Antibody variants against ribosomal protein bS6

The target is bS6, a protein of the small ribosomal subunit of Nitratidesulfovibrio vulgaris.

Target sequence: MRKFETLLLLSPELAADAREALLTTLSGVVEREQGSMITADHWGMRDLAYPVRKQMRGYYVRLEYTAPGATVAELERIIRISDGIFKFVTVKLADAVEEVA

Starting antibody Fv: VH: EVQLLESGGGLVQPGGSLRLSCAASGFTSDDNDNSWVRQAPGKGLEWVSSINDSSGTAYYADSVKGRFTISRDNSKNTLYLQMNSLRAEDTAVYYCARRYVDGGSPYDLRYVWGQGTTVTVSS VL: QAVLTQPASLSASPGASASLTCTLRSGINVGDQNIYWYQQKPGSPPQYLLRYYSDSNKQQGSGVPSRFSGSKDASANAGILLISGLQSEDEADYYCMIKYITRLVFGGGTKLTVL

Co-folded model of the target and the binder:
């Protein structure tokens, strides 16, 4: 198990309930594939330095989760086909040492 | 076999404090969610708090936020719930629940529950 | 609106089937969720029955009879617990649960009565 962070840039046109729905879809991927969603940290609406999909604003959410590598690949696959997600970046975090019994 | 055992319940006056413990054994992965869930007499199940093993990030139900603190001692494989400023509505059986992931059975994604410990808040 | 809604009670005859529903709030797609089911008898802790995501991704609890099964009704946005061949010992409260992003959420429970 490793810890990851995925920063999402969401369409500014998504209402709050549509953003919540999208997050339940993504947490569902993580949870069904041997992972665990730890944090969904809303950074909120931000002005962008350049247009993305013709929008000058976007809504950022930071996901933090633990997962095996195959689960990260599946999460990123689902993100790529999700119309409301403009961009994402996944970073493997430096883990706290996991004790294996 | 995996097991969870809660302890630390008892009778306490309003405004008092208790610390619940949940000792875990038999788990082979430590990437799991740990939760406290309570059930008031004659009522349904209510999620109270969760903490993930690897991050220490904790979440709380609105009804307990600011009064309860979830924590974990990974060296003792023990989950805690520090309950302060207790109220009559906190009276319940408190269960710990832990996500179980079996590396040999990828579809075994259950939450294991303890038998519960009873907290009674009464004058 | 509650995240999970269950009918408060359901009655069925011995030998018949009971279909217990767990309806997700609008905006949460049942197709995305692991649906967990628990049985609780008076004076006892909840007992895990099964988890259902799909026919290829599910898990029966240890010792849980095969007459308990899970499914989903996408048109109703609901998880389903099917109990076939009802027996008197199946009379209990039944709860559904999901992991809602970072927290656990329970339905209100269904009291199943076996006539």
């Amino acid at each position: 198990m490793r810890k990851f962070e995925t920063l999402l840039l969401l369409s500014p046109e998504l209402a709050a309930d549509a953003r919540e729905a999208l997050l339940t879809t993504l947490s569902g991927v993580v949870e069904r594939e041997q992972g665990s969603m730890i944090t969904a940290d809303h950074w909120g609406m931000r002005d962008l330095a350049y247009p993305v999909r013709k929008q000058m604003r976007g809504y950022y959410v930071r996901l933090e989760y633990t997962a095996p590598g195959a689960t990260v690949a599946e999460l990123e696959r689902i993100i790529r086909i999700s119309d409301g997600i403009f961009k994402f970046v996944t970073v493997k975090l430096a883990d706290a040492v996991e004790e294996v019994a | 076999e995996v097991q969870l055992l809660e302890s630390g319940g008892g009778l306490v006056q309003p405004g008092g404090s208790l610390r619940l413990s949940c000792a875990a054994s038999g788990f082979t992965s430590d990437d799991n969610d740990n939760s406290w869930v309570r059930q008031a007499p004659g009522k349904g199940l209510e999620w109270v708090s969760s903490i993930n093993d690897s991050s220490g990030t904790a979440y709380y139900a609105d009804s307990v936020k600011g009064r309860f603190t979830i924590s974990r001692d990974n060296s003792k494989n023990t989950l805690y719930l520090q309950m302060n400023s207790l109220r009559a509505e906190d009276t319940a059986v408190y269960y710990c629940a832990r996500r179980y992931v079996d590396g040999g059975s990828p579809y075994d994604l259950r939450y294991v529950w303890g038998q519960g410990t009873t907290v009674t808040v009464s004058s | 609106q509650a995240v999970l809604t269950q009918p408060a009670s359901l009655s069925a005859s011995p030998g018949a089937s009971a279909s217990l529903t767990c309806t997700l709030r609008s905006g949460i797609n049942v197709g995305d969720q692991n649906i967990y089911w628990y049985q609780q008898k008076p004076g006892s802790p909840p007992q895990y029955l099964l988890r259902y995501y799909s026919d290829s991704n599910k898990q029966q609890g240890s010792g849980v009879p095969s007459r308990f099964s899970g499914s989903k009704d996408a048109s109703a946005n609901a998880g389903i617990l099917l109990i076939s061949g009802l027996q008197s010992e199946d009379e209990a409260d039944y709860y559904c649960m999901i992991k809602y992003i970072t927290r656990l959420v329970f339905g209100g429970g269904t009291k199943l009565t076996v006539l």

The site centres on the target's helix from E20 to E33, a turn at Q34 and G35, and a strand from S36 to A40. Numbering runs sequentially along each chain. All structures and binding outcomes are computed, with no experiment behind them. Each design is compared with the baseline, the best design so far.

Problem. We change heavy-chain S to R at position 54 and light-chain Y to L at position 53. The serine, in CDR-H2, grazes target K3 and I38; the tyrosine, in CDR-L2, hydrogen-bonds to and rests against target R32. Does this help or harm predicted binding?

Solution. It harms it greatly, leaving no reliable pose. Losing the R32 contact may matter, as may placing arginine near positive K3.

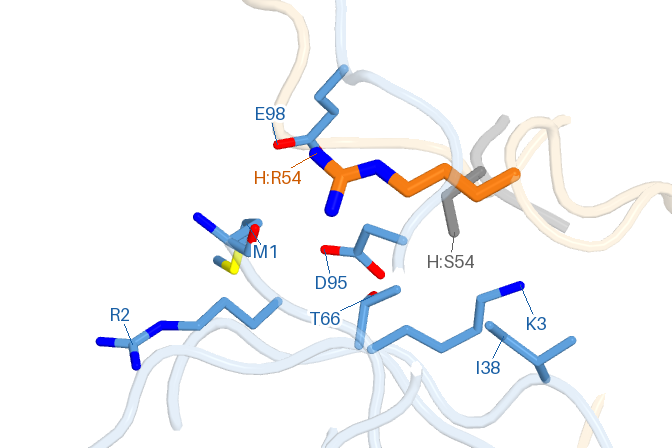
Heavy-chain S to R at position 54, overlaid on the earlier pose near target K3 and I38 (old side chain gray, new orange, target blue). The close-ups each come from a single predicted structure, whose polar contacts are dashed; the description keeps to bonds found in a majority of the models.

Problem. We change light-chain K to R at position 99, in CDR-L3. The lysine salt-bridges target E31 and hydrogen-bonds to target M37's backbone. Is modelled binding preserved, improved or reduced?

Solution. Sharply reduced, with no dependable complex. The charge is unchanged, so lysine's reach and compact tip probably matter.

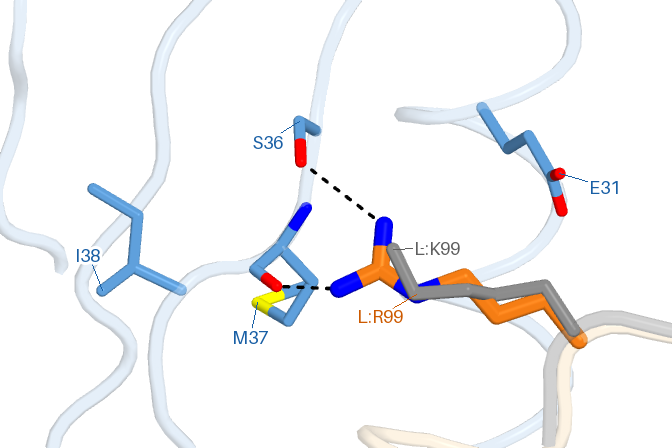
Light-chain K to R at position 99, beside target E31 and M37.

Problem. We change heavy-chain N to F at position 52 and light-chain D to I at position 32. The asparagine touches target I38; the aspartate, in CDR-L1, hydrogen-bonds to target T25. Could this cost some grip?

Solution. Yes, the predicted grip loosens severely and the pose is uncertain. Isoleucine cannot supply that hydrogen bond, and phenylalanine may crowd the strand.

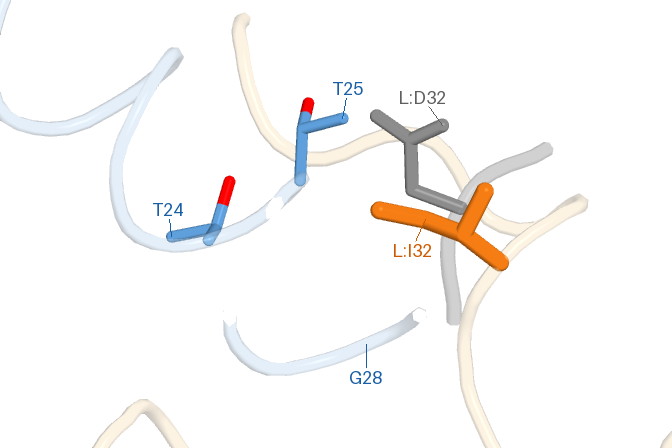
Light-chain D to I at position 32, beside target T24 and T25.

Problem. We change light-chain Q to Y at position 33, where glutamine hydrogen-bonds to target T24's backbone. Can you tell me whether affinity improves?

Solution. No, predicted affinity drops steeply. No convincing pose emerges, perhaps because the ring is too bulky beside the helix.

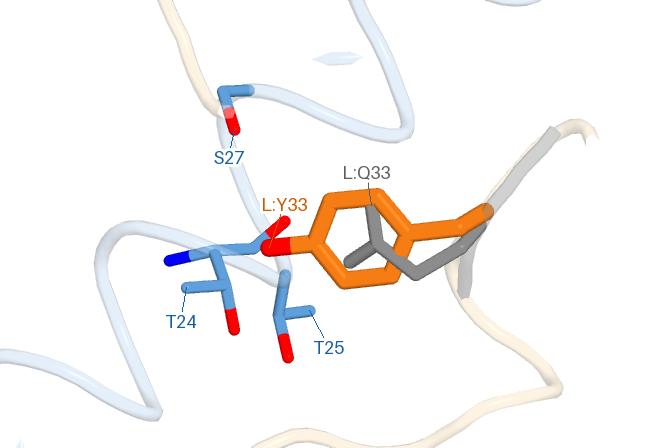
Light-chain Q to Y at position 33, overlaid on the earlier pose near target T24 and S27.

Problem. We instead change light-chain Q to L at position 33, alongside light-chain N to D at position 29, which has no stable target contact. Is this a stronger binder than the baseline?

Solution. No, it is predicted to be about equivalent, so the baseline stays. Light-chain L33 rests on target T24, while light-chain I101 trades its T24 contact for a backbone hydrogen bond to target S27. Gains plausibly offset losses.

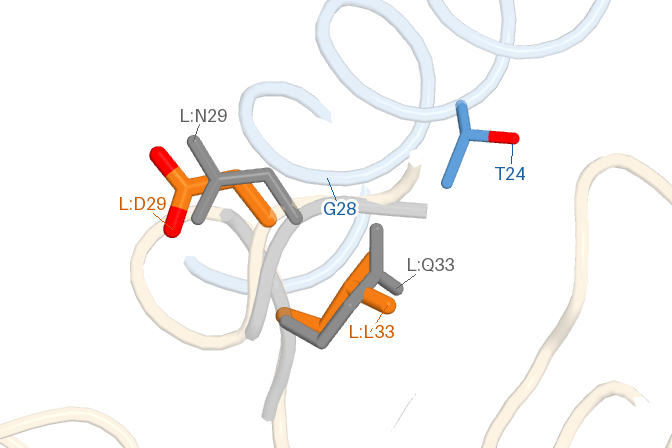
Light-chain Q to L at position 33 and N to D at position 29, with target T24 and G28.

Problem. We change heavy-chain D to N at position 30 and light-chain I to S at position 101. The aspartate has no lasting contact; the isoleucine nestles against target L23 and T24. Does this help or harm?

Solution. It badly harms predicted binding, and the pose is unresolved. Lost hydrophobic packing is a reasonable suspect, though neither edit is tested alone.

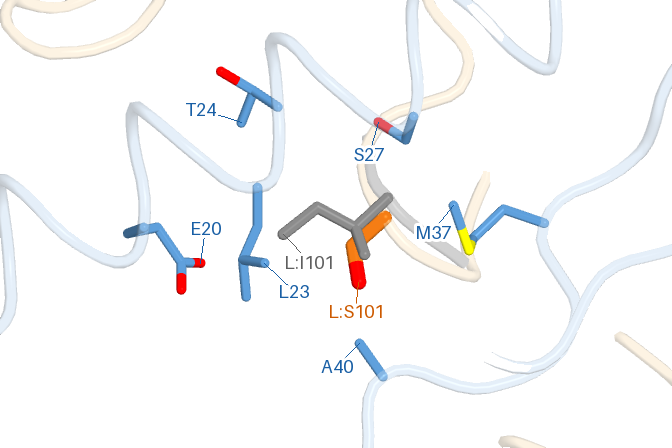
Light-chain I to S at position 101, overlaid on the earlier pose near target L23 and T24.

Problem. We change heavy-chain N to S at position 34, a CDR-H1 residue without consistent target contact. Is modelled binding preserved, improved or reduced?

Solution. Roughly preserved, probably because serine does not engage the target either. The baseline stays.

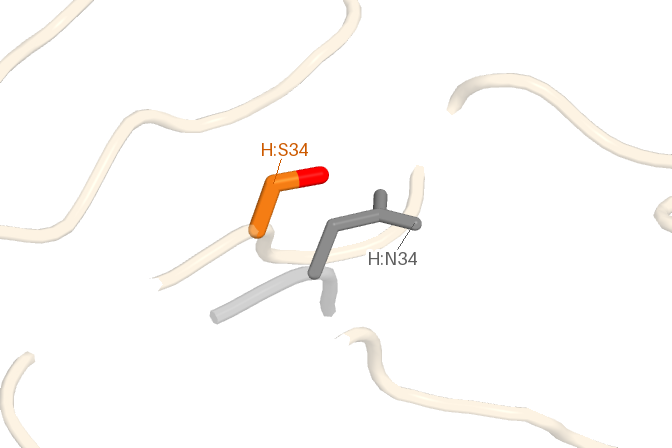
Heavy-chain N to S at position 34, with no target residue close enough to draw.

Problem. We change heavy-chain S to M at position 55 and, again, light-chain Q to L at position 33. The serine touches target I38, and the glutamine bonds to target T24's backbone. Could the grip suffer?

Solution. No, the predicted grip tightens, and both edits enter the baseline. Methionine reaches target K3 and E64, while leucine only brushes the helix. Light-chain D32 gains a backbone hydrogen bond to target R32, and heavy-chain Y59 loses its bond to target I38. Methionine's reach may help, but its effect is not isolated.

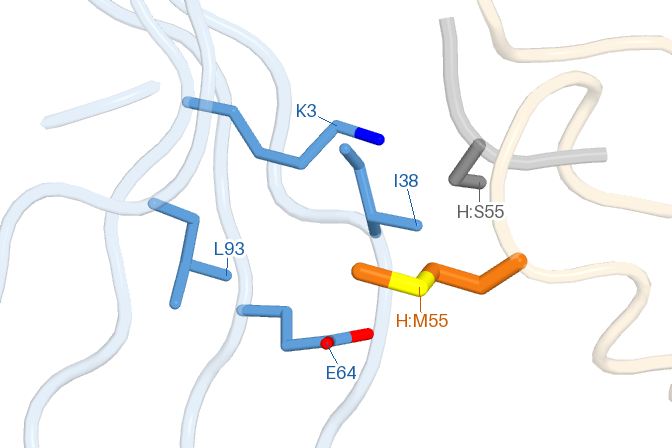
Heavy-chain S to M at position 55, near target K3, I38 and E64.

Problem. We change heavy-chain M to D at position 55 and light-chain Y to I at position 53. The methionine meets target K3 and E64; the tyrosine holds target R32. What becomes of predicted binding?

Solution. It is greatly reduced, with no trustworthy pose. Aspartate may repel E64, and isoleucine lacks tyrosine's ring and hydroxyl.

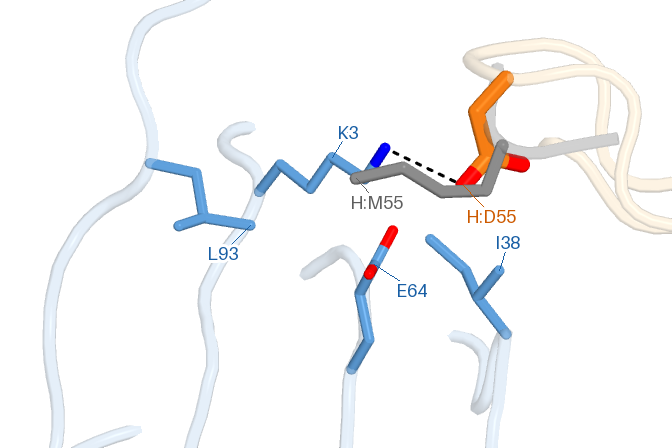
Heavy-chain M to D at position 55, near target K3 and E64.

Problem. We change light-chain Y to E at position 100 and light-chain T to W at position 102. The tyrosine hydrogen-bonds to target E20; the threonine lies against target T39. Would you expect affinity to improve?

Solution. No, computed affinity falls far, and the placement is uncertain. Repulsion from E20 and crowding by tryptophan are both plausible.

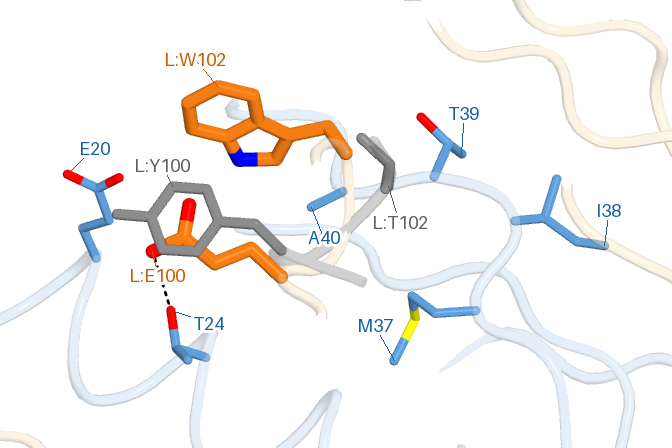
Light-chain Y to E at position 100 and T to W at position 102, near target E20 and T39.

Problem. We change light-chain L to D at position 33 and light-chain Y to F at position 53. The leucine skims target T24 and G28; the tyrosine bonds to target R32. Is this variant stronger?

Solution. No, it is predicted to be much weaker, without a settled pose. The missing hydroxyl could be responsible, or the new charge against the helix.

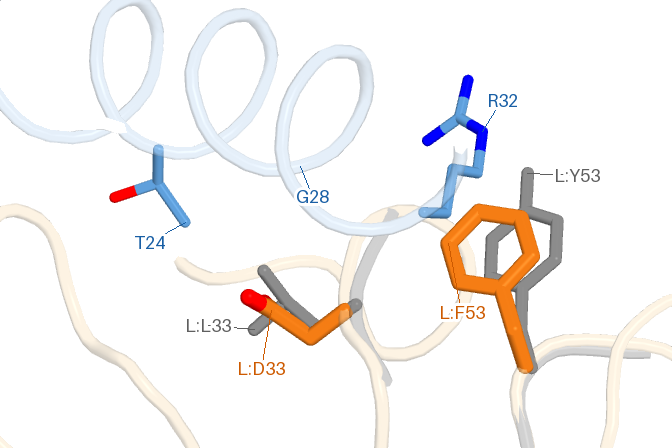
Light-chain L to D at position 33 and Y to F at position 53, overlaid on the earlier pose near target T24, G28 and R32.

Problem. We change light-chain Y to Q at position 53 and light-chain I to S at position 101. The tyrosine covers target R32, the isoleucine target L23 and T24. Does this help or harm?

Solution. It harms modelled binding severely, leaving no reliable complex. Smaller polar side chains probably surrender packing at two places on the helix.

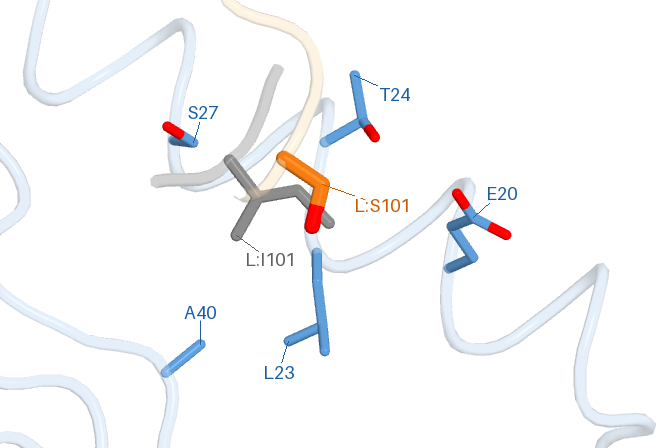
Light-chain I to S at position 101, near target L23 and T24.

Problem. We change light-chain N to D at position 57, where asparagine hydrogen-bonds to target R32's backbone. Is predicted binding preserved, improved or reduced?

Solution. Reduced. Aspartate scarcely reaches R32, and contacts elsewhere with target E31, R32 and E64 lapse. A likely cause is that aspartate cannot donate a hydrogen bond to a backbone carbonyl.

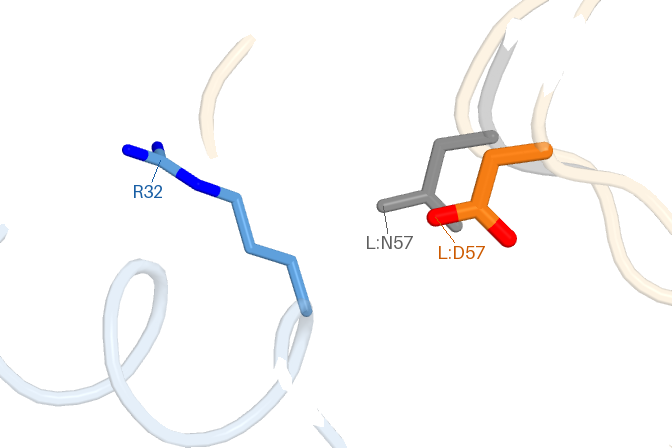
Light-chain N to D at position 57, beside target R32.

Problem. We change heavy-chain D to E at position 33 and heavy-chain A to I at position 58. The aspartate grazes target S36; the alanine has no regular contact. Could this loosen the grip?

Solution. No, the computed grip tightens, and both edits join the baseline. Their own contacts do not explain it: glutamate sits near like-charged target E31, and isoleucine stays unengaged. The benefit may be indirect, since heavy-chain N52 now hydrogen-bonds to target I38's backbone and heavy-chain D53 salt-bridges target K3, although heavy-chain M55 loses its packing.

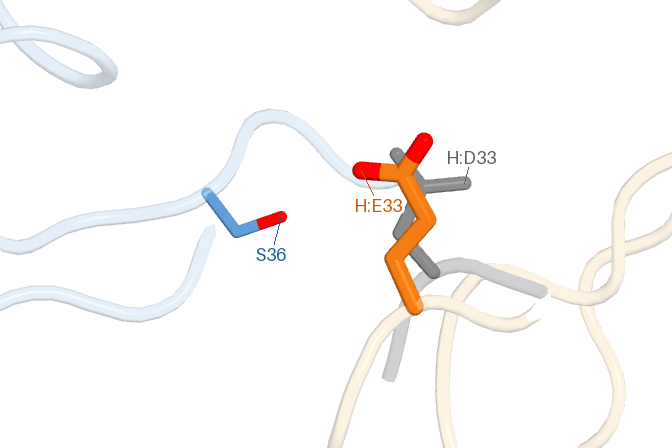
Heavy-chain D to E at position 33, beside target S36.

Problem. We change heavy-chain D to G at position 108, a CDR-H3 residue with no persistent target contact. Can you say whether affinity improves?

Solution. Yes, predicted affinity improves, and the baseline takes the edit. The backbones of heavy-chain G108 and P106 hydrogen-bond to target Q34, and heavy-chain R99 shifts a bond from target E31's backbone to Q34's. Glycine's flexibility, or removal of the charge, may let the loop settle around the turn.

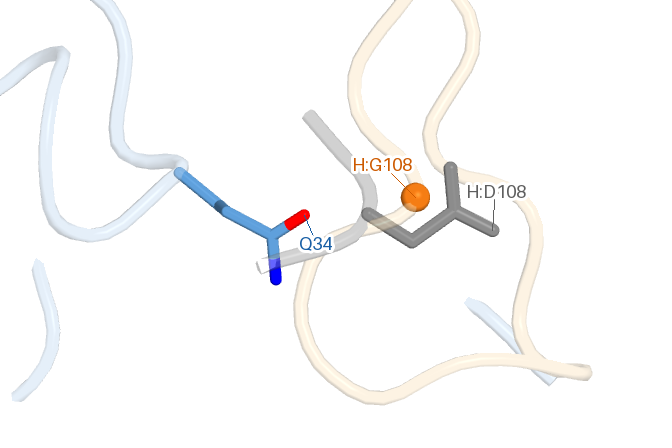
Heavy-chain D to G at position 108, beside target Q34.

Problem. We change heavy-chain P to N at position 106 and light-chain T to Y at position 102. The proline's backbone bonds to target Q34; the threonine touches target M37 and T39. Is this stronger than the baseline?

Solution. No, it is modelled as weaker. Asparagine lets go of Q34, and tyrosine rests on target A40 instead. Proline may have shaped the loop, and threonine may fit the strand better.

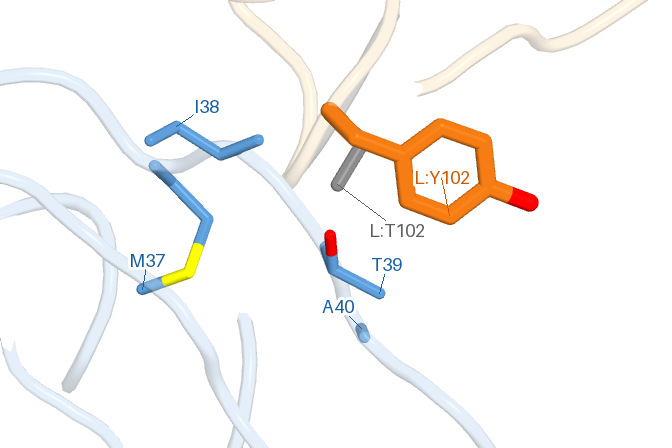
Light-chain T to Y at position 102, near target M37, T39 and A40.

Problem. We change heavy-chain N to L at position 52 and light-chain D to N at position 32. These hydrogen-bond to target I38's backbone and target T25, respectively. Does this help or harm?

Solution. It harms predicted binding. Light-chain N32 keeps the T25 bond, whereas leucine touches I38 without bonding. That loss seems the likelier cause, though the edits come together.

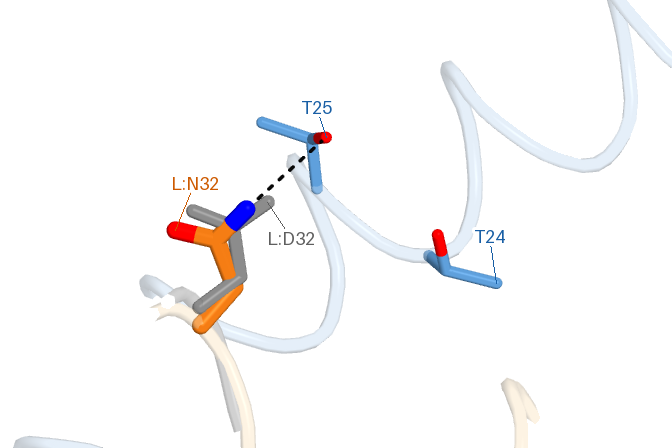
Light-chain D to N at position 32, beside target T24 and T25.

The best design overall is predicted to bind far better than the start. It carries heavy-chain E33, M55, I58 and G108, with light-chain L33.

Its sequence: VH: EVQLLESGGGLVQPGGSLRLSCAASGFTSDDNENSWVRQAPGKGLEWVSSINDSMGTIYYADSVKGRFTISRDNSKNTLYLQMNSLRAEDTAVYYCARRYVDGGSPYGLRYVWGQGTTVTVSS VL: QAVLTQPASLSASPGASASLTCTLRSGINVGDLNIYWYQQKPGSPPQYLLRYYSDSNKQQGSGVPSRFSGSKDASANAGILLISGLQSEDEADYYCMIKYITRLVFGGGTKLTVL

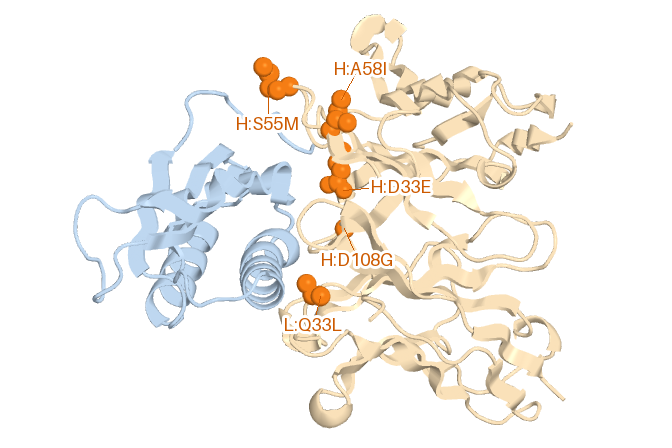
The final complex, with the target pale blue, the binder pale orange and side chains that differ from the start as orange spheres.

What, then, does this target want? Along its helix, the predictions favor hydrophobic light-chain I101 against target L23 and T24, and light-chain Y100 and Y53, which combine packing with hydrogen bonds to target E20 and R32. The clearest single-edit evidence supports lysine at light-chain 99 facing target E31, a hydrogen-bond donor at light-chain 57, and glycine at heavy-chain 108, where the loop backbone meets target Q34. Along the strand, the favored designs keep hydrogen-bonding heavy-chain N52 and compact light-chain T102.

The predictions discourage arginine at light-chain 99, tyrosine at light-chain 33 and aspartate at light-chain 57. Less certainly, because those edits come in pairs, they also discourage replacing light-chain Y53, Y100 or I101, or placing bulkier side chains at heavy-chain 52 and light-chain 102.